Student: The target is a carboxypeptidase regulatory-like domain-containing protein from Oscillatoriales.

Target sequence: MTKEIVLVSNKIRLETIRHRVAIAGQVKDAQTEQVIPGAVVEIADMPESLKSKIDLLAGLYGDDWEKRVERPDRTRTRVDGYFYFQDLPDGKYTLTASLPGTGTRYSADPTIKTIPPGSDPESDQTEVEVSRDPETGAIAIPTVNFYFQPTALEGNVTNNSDDQAVVMAKVEIEGSGEYTFADNDGNYLLSGLEASRDTSSPRQVIVKVVAQGYQQETSQLVDLNQGQVTIQDFSLTRKNGVVNT

Starting binder: GFYIESFIVTILKDSPDEDQADLVAEAERVAYDGIDDFVAEVGPENIKAIDAEAEILSVTDTTFTARVNAYYYQ

Folding the sequences together gives this model.
Amino acid sequence: MTKEIVLVSNKIRLETIRHRVAIAGQVKDAQTEQVIPGAVVEIADMPESLKSKIDLLAGLYGDDWEKRVERPDRTRTRVDGYFYFQDLPDGKYTLTASLPGTGTRYSADPTIKTIPPGSDPESDQTEVEVSRDPETGAIAIPTVNFYFQPTALEGNVTNNSDDQAVVMAKVEIEGSGEYTFADNDGNYLLSGLEASRDTSSPRQVIVKVVAQGYQQETSQLVDLNQGQVTIQDFSLTRKNGVVNT
Amino acid sequence: GFYIESFIVTILKDSPDEDQADLVAEAERVAYDGIDDFVAEVGPENIKAIDAEAEILSVTDTTFTARVNAYYYQ
Repeated sequence: MTKEIVLVSNKIRLETIRHRVAIAGQVKDAQTEQVIPGAVVEIADMPESLKSKIDLLAGLYGDDWEKRVERPDRTRTRVDGYFYFQDLPDGKYTLTASLPGTGTRYSADPTIKTIPPGSDPESDQTEVEVSRDPETGAIAIPTVNFYFQPTALEGNVTNNSDDQAVVMAKVEIEGSGEYTFADNDGNYLLSGLEASRDTSSPRQVIVKVVAQGYQQETSQLVDLNQGQVTIQDFSLTRKNGVVNT
Repeated sequence: GFYIESFIVTILKDSPDEDQADLVAEAERVAYDGIDDFVAEVGPENIKAIDAEAEILSVTDTTFTARVNAYYYQ
């Protein structure tokens, strides 16, 4: 960290603080790979020197400590889903993440993947190391990525007579306005669903499928559980006298 | 490397009711000059992308303080 103060004019003071990034990563939807902004990322395990600093700051801020959005051990993902930790001491770290305000649209806990500096493939290791070149002070930046499993419904829509895909079949949850369409292989994914807030009772829904030239089909009650992908397949019957055009 | 710069800009207000949009714009102009200085220092060929974001830290009758964070991707 370096700091500079300049009087830009007789009315304007500029303070410039330069930080080195130590850890970076993203938070994503595990099914769609869309980035998730506003996720909270925290350091769970850290070197003792940093832990001592955090404990001191917590004591100084008192009741305000838990409310702070930005801390040396806490940050939020930006609109591009990236988060950064800066000016960390050398040592080993583990991180956690959470999604405030998403309710039951995602699992409570993410899958964590890491990439050591200069590596390409993600690893199942959850611990990363921050180290700096003793000659230059350059930090080799590890990556920590978080993947939250959405609450979702997926399946396949086929013609019951020949098992061929029913392309562009509309799959919808009755009464909610939530819908999607089957792709060229008859596959659909309806993501971003809410589940029941009461974990002892699932959200029970009826799923409806509509496709041109086919009789409408409805499911039995389907259970949606937080952070789980529920599979519901459909086999549709053609209407009499309808030709495929 | 990867760097973050924080530009903390404090402006003496012309009046207590000076338009905050104008003050934010002035703080941003000052921060962007600082960004240009960093780019010149490291060489523009060594920077792939720059993101910046502003936040108002405090407003009084006499002062306005904003922070602009610049994220430099190499």

Every structure and outcome here comes from computation, and none from measurement.

Is I11L+F38Y+E53M predicted to harm or help the complex?

Tutor: To harm it greatly, leaving no reliable pose. In the reference, the best design so far, binder Ile11 rests on target Ile12, Phe38 lies against target Arg18, and Glu53 only grazes target Arg78. The mutations reshape a branched side chain, add a hydroxyl and remove a charge, but their effects can't be separated.

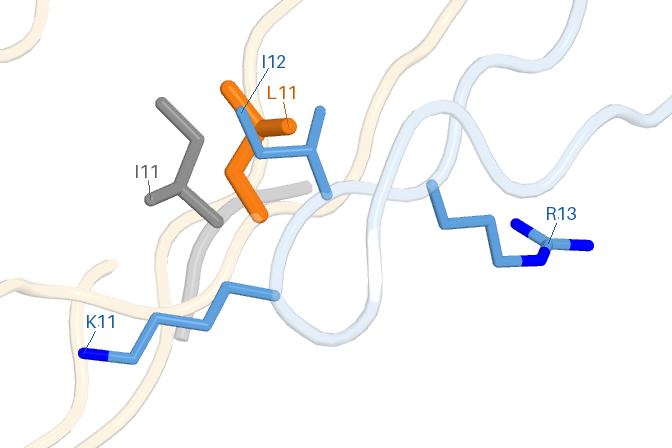
I11L overlaid on the reference pose near target Lys11, Ile12 and Arg13, with the old side chain gray, the new one orange and target residues blue. Throughout, dashed lines are the polar contacts of just the one model drawn; the description keeps to bonds found in a majority of the models.

Student: Would you expect I11Q+D51N+Y71T to loosen the binder's hold?

Tutor: Yes, sharply; the modelled placement becomes uncertain. Glutamine puts a polar group beside target Ile12. Asparagine removes the charge that pairs binder loop residue Asp51 with target Arg78, and threonine replaces the Tyr71 ring lying against target Arg78 and Tyr84. Any of these could contribute.

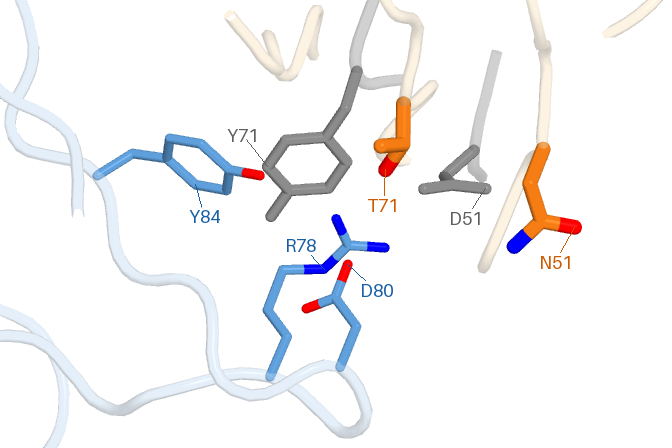
D51N and Y71T overlaid on the reference pose near target Arg78, Asp80 and Tyr84.

Student: Should I4V+T10D bind better or worse than the reference?

Tutor: Far worse, by prediction, with no trustworthy pose. Both sit in the binder's first strand, whose backbone hydrogen-bonds to target His19 at Ile4 and target Arg13 at Thr10. Valine may reach target Val21 and Tyr84 less well than isoleucine does, and aspartate generally suits strands poorly.

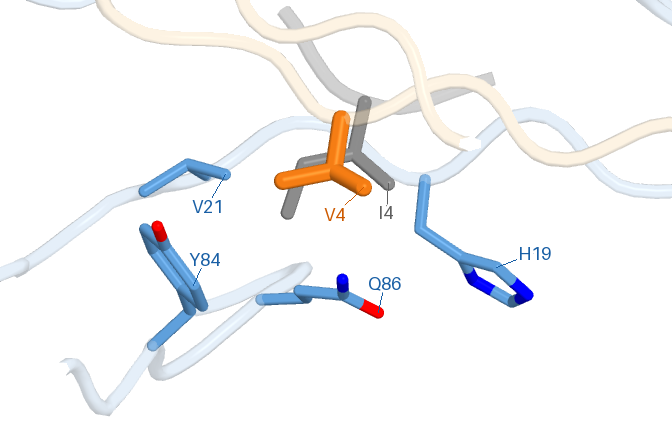
I4V with target His19, Val21, Tyr84 and Gln86.

Student: If I8W+L12N+V30A were built, would it beat the reference?

Tutor: Probably not; it is predicted to fall far short, without a dependable pose. Binder Ile8 and Leu12 pair with target Glu15 and Lys11, while helix residue Val30 covers target Ile12 and Leu14. Tryptophan might crowd the strand, and asparagine and alanine offer less nonpolar surface.

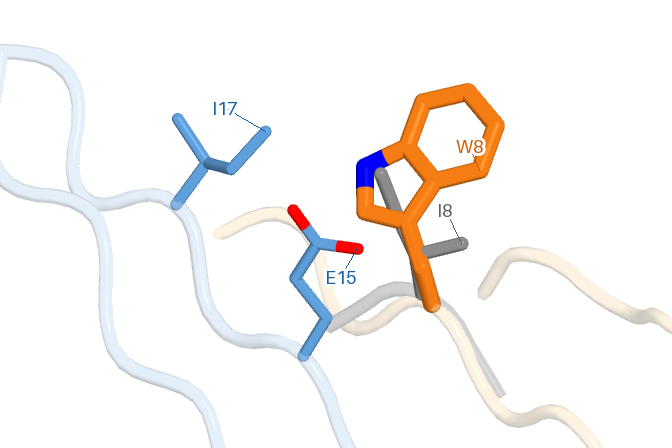
I8W with target Glu15 and Ile17.

Student: Does E26K+Y71W increase predicted binding, decrease it or leave it unchanged?

Tutor: It decreases it steeply, and the docking is unresolved. Binder Glu26, in the helix, touches target Ile12; lysine reverses its charge near an arginine-rich target strand. Tryptophan enlarges the ring meeting target Arg78 and Tyr84. Repulsion and poor fit are both plausible.

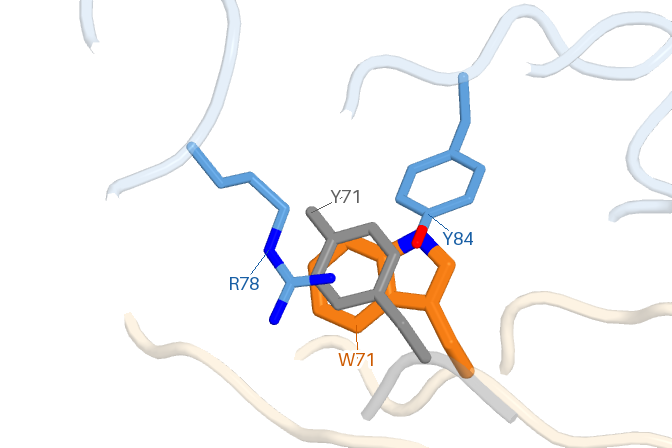
Y71W with target Arg78 and Tyr84.

Student: Is F2H+L12F harmful or helpful in the prediction?

Tutor: Neither; roughly neutral. Binder Phe2 has a backbone bond to target Val21 and touches Val21 and Ile141; His2 leans on target Tyr84 instead. Phe12 preserves Leu12's contacts with target Lys11. Binder Tyr3 and Ile11 lose their contacts, but Ile4 and Ser6 make new ones with target His19, perhaps compensating. The reference stays.

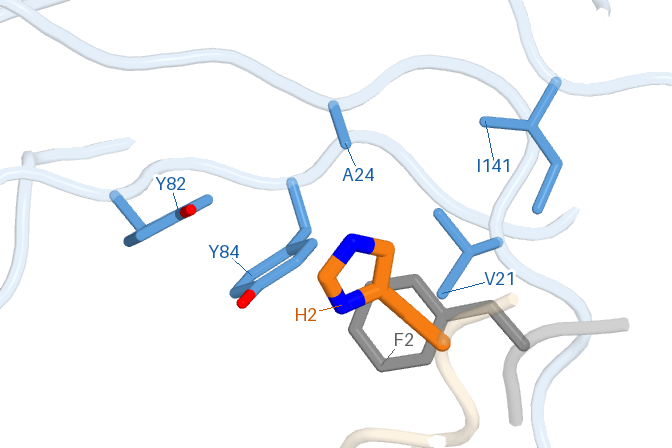
F2H with target Val21, Tyr82, Tyr84 and Ile141.

Student: Is I8T+F38I expected to loosen the hold?

Tutor: Yes, greatly, and no convincing pose remains. Threonine keeps binder Ile8's branching but is smaller and more polar beside target Glu15. Isoleucine removes the flat Phe38 ring from target Arg18, and such rings suit arginine's planar tip. Either change could matter.

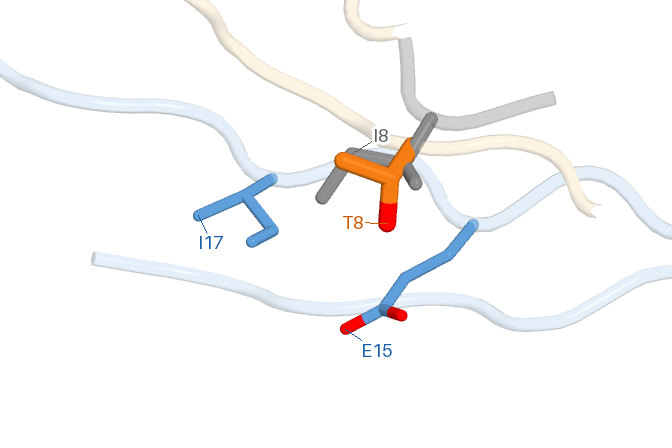
I8T overlaid on the reference pose near target Glu15 and Ile17.

Student: Would D14A+F38L bind better or worse?

Tutor: Far worse in the model, which cannot place it reliably. Alanine removes the charge pairing binder loop residue Asp14 with target Lys11, and leucine removes the ring beside target Arg18. Every Phe38 substitution so far accompanies a large drop, though always alongside other mutations.

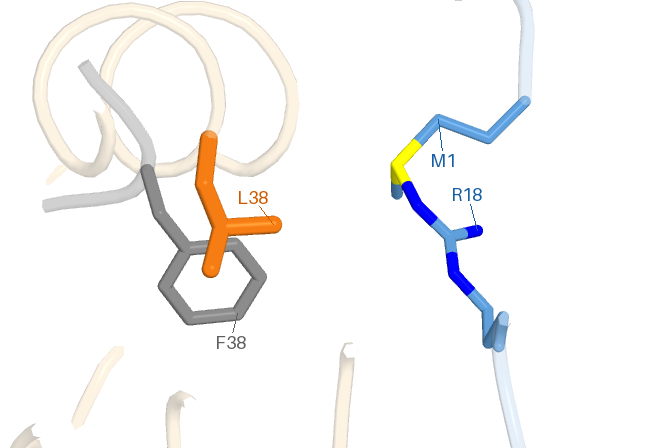
F38L with target Met1 and Arg18.

Student: Assuming V9E+I11Y were made, would it outdo the reference?

Tutor: Probably not; it falls far behind computationally, with an uncertain pose. Binder Val9 only brushes target Ile12, Arg13 and Leu14, but a charge near that partly nonpolar stretch could be costly. Tyrosine at 11 may also be too bulky against target Ile12.

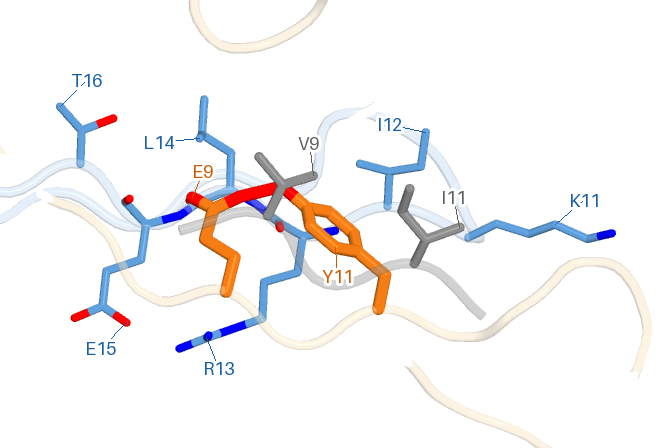
V9E and I11Y overlaid on the reference pose along target Lys11 to Thr16.

Student: How would you classify the predicted effect of F7G+Y73E on binding?

Tutor: Strongly decreased, with no credible pose. Glycine strips away the binder ring covering target Leu14 and Thr16 and makes the strand more flexible. Glutamate replaces binder Tyr73, which hydrogen-bonds to target Arg78 and Tyr84 and lies against the latter. Losing either ring could explain it.

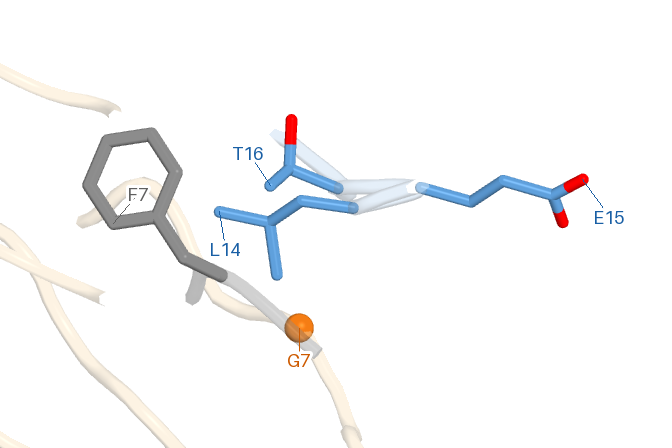
F7G with target Leu14, Glu15 and Thr16.

Student: Does the model find F2L+I4L+Y71F harmful or helpful?

Tutor: Very helpful, so this becomes the reference. Binder Leu2 keeps Phe2's contacts with target Val21 and Ile141 and adds Tyr84. Leu4 shifts from target Val21 and Tyr84 toward His19 and Gln86, while Phe71 still meets target Arg78 and Tyr84.

Elsewhere, binder Ile8 moves its side-chain contact from target Glu15 to Ile17, and Lys48 reaches target Tyr84. Target Arg18 loses Phe38 and its salt bridge to Glu5 but gains a hydrogen bond from binder Gln74. Better packing around Tyr84 may be responsible, though no single mutation can be credited.

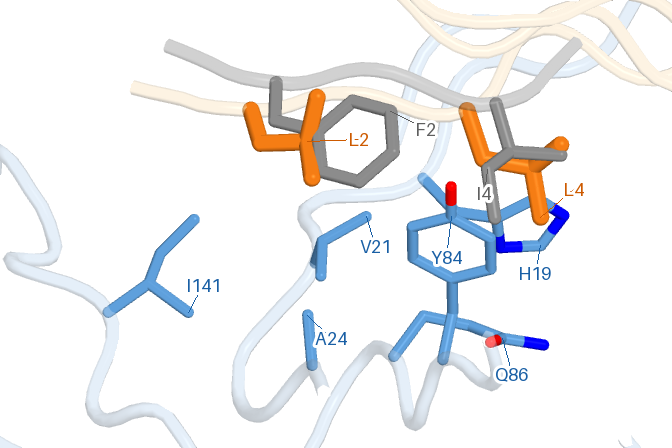
F2L and I4L with target His19, Val21, Tyr84, Gln86 and Ile141.

Student: Would you expect L4I+A52D to loosen the hold?

Tutor: No, it is predicted to tighten it, and both mutations carry forward. Restored binder Ile4 trades side-chain contact with target His19 for Val21, keeping Gln86. Loop residue Asp52 touches target Val79, where alanine had no steady contact, and binder Lys48 now hydrogen-bonds to target Tyr84. The extra negative charge may suit this basic surface, although Asp52 forms no salt bridge.

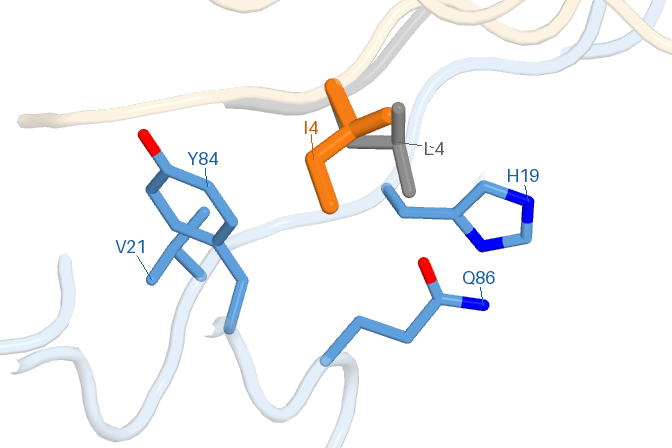
L4I with target His19, Val21, Tyr84 and Gln86.

Student: Is K48Y+F71Y predicted to bind better or worse?

Tutor: Worse than the reference. Binder Lys48, in the second strand, lies along target Tyr82 and hydrogen-bonds to Tyr84; tyrosine hardly reaches either. Tyr71 keeps Phe71's packing and adds a hydrogen bond to target Arg78, so losing the long, flexible lysine seems the likelier cause.

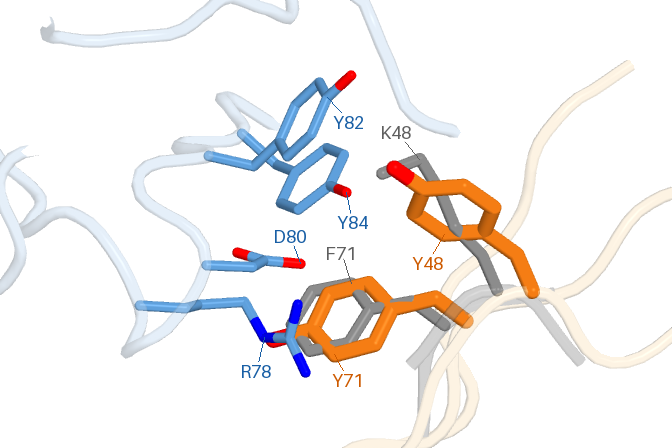
K48Y and F71Y with target Arg78, Tyr82 and Tyr84.

Student: If I8T+L12E were built, would it beat the reference?

Tutor: Probably not; they are predicted to be even, so the reference stands. Binder Thr8 loses the packing against target Ile17 but keeps the backbone bond to Glu15. Glu12 retains Leu12's contacts with target Lys11, without a salt bridge. Tolerance of I8T here casts suspicion on F38I earlier, although the reference has since changed.

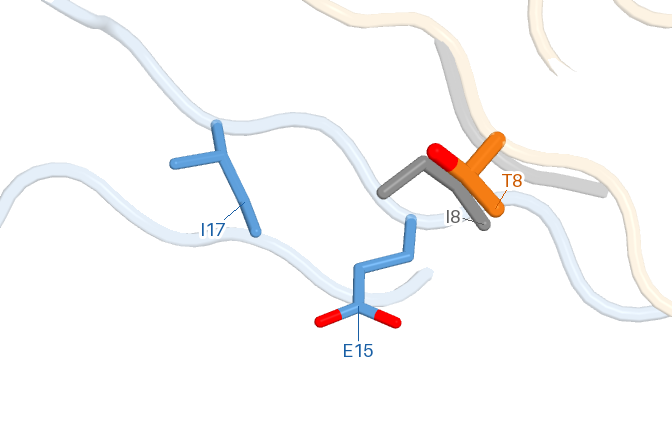
I8T with target Glu15 and Ile17.

Student: Does Y3R+F71W leave computed binding increased, decreased or unchanged?

Tutor: Decreased. Binder Tyr3 lies against target Arg18 and Arg20; arginine loses that packing and brings positive charge near Arg20. Trp71 still touches target Arg78 and Tyr84, and binder Glu5 regains its salt bridge to Arg18. Repulsion is a plausible cause, but tryptophan at 71 also featured in an earlier drop.

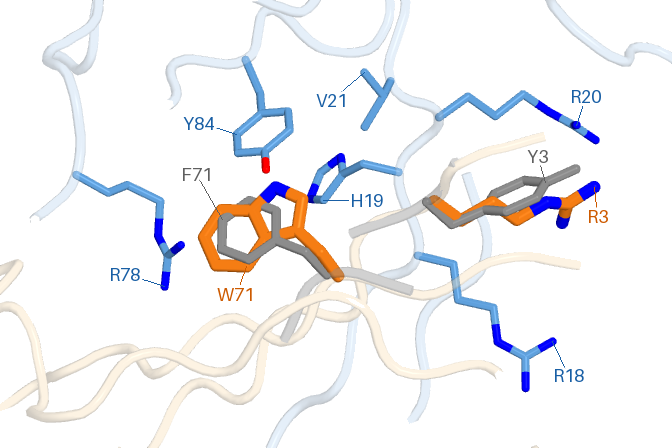
Y3R and F71W with target Arg18, Arg20, Arg78 and Tyr84.

Student: Is S6G+I11L+F71Y predicted to be harmful or helpful?

Tutor: Neither, and the reference is retained. Binder Gly6 keeps serine's backbone bond to target Ile17, which needs no side chain. Leu11 still touches target Ile12, and Tyr71 keeps the packing on target Arg78 and Tyr84. Binder Ile4 gains contact with Tyr84 while Glu26 leaves Ile12. This supports suspecting K48Y over F71Y earlier.

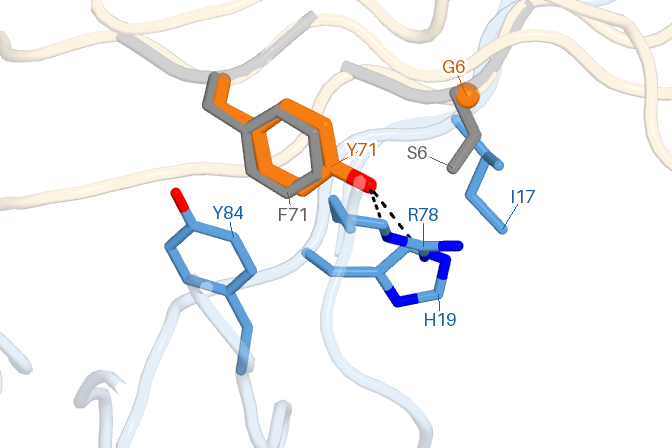
S6G and F71Y with target Ile17, His19, Arg78 and Tyr84.

Student: Should L2I+Y3F+I4E loosen the hold?

Tutor: Yes, the modelled hold weakens. Binder Ile2 keeps leucine's contacts and adds target Ile141, and Phe3 still meets target Arg18 and Arg20. Glu4 touches target His19 and hydrogen-bonds to Gln86 but leaves Val21. Replacing nonpolar packing with a charge is the likeliest cost, though it isn't isolated.

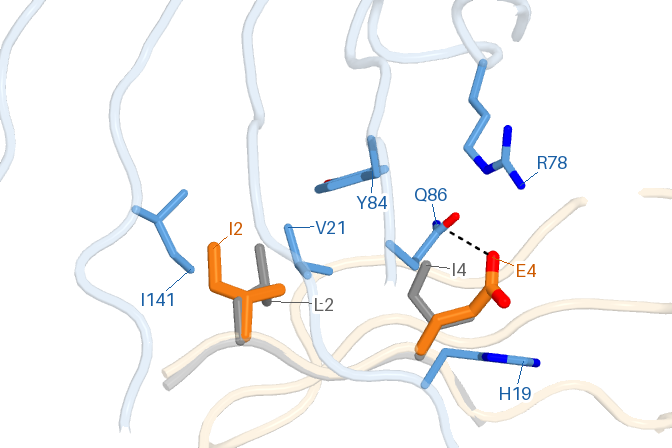
L2I and I4E with target His19, Val21, Tyr84, Gln86 and Ile141.

Student: Which design is best overall?

Tutor: The one from the L4I+A52D trial, which differs from the start by F2L+A52D+Y71F. Its interface is confidently modelled, and it is predicted to bind far better than the start.

Final binder: GLYIESFIVTILKDSPDEDQADLVAEAERVAYDGIDDFVAEVGPENIKAIDDEAEILSVTDTTFTARVNAFYYQ

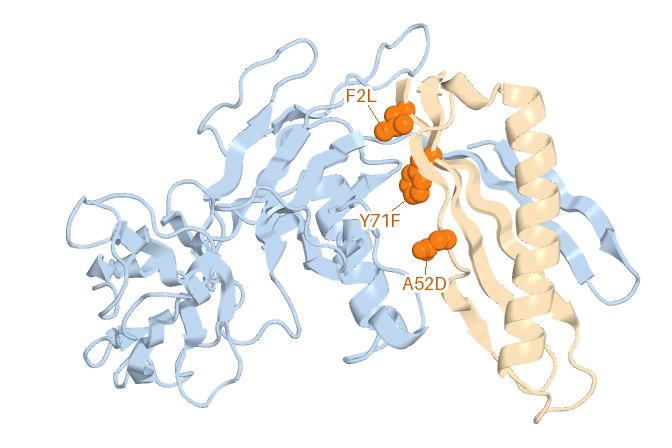
The whole final complex, with the target pale blue, the binder pale orange and side chains that differ from the start as orange spheres.

Student: What does this target want from a binder?

Tutor: The predictions favor a strand whose backbone, at binder positions 2, 4, 6, 8, 10 and 12, pairs with the target from Val21 back to Lys11. Positions 6, 8 and 12 tolerate some variety, presumably because the backbone does much of their work.

They also favor aliphatic side chains at binder 2 and 4 against target Val21, a ring at 3 against target Arg18 and Arg20, and phenylalanine or tyrosine at 71 against target Arg78 and Tyr84. Phe7, isoleucine or leucine at 11, and Val30 cover the target stretch from Ile12 to Thr16. Around the edges, keep binder Lys48 by target Tyr82 and Tyr84, Asp14 and Asp51 paired with target Lys11 and Arg78, and Asp52 by target Val79.

The predictions argue against positive charge at binder 3, negative charge at 4, tyrosine at 48, tryptophan at 71, and stripping rings from 7, 38 or 73. Since every trial combines mutations, these single-position preferences remain inferences.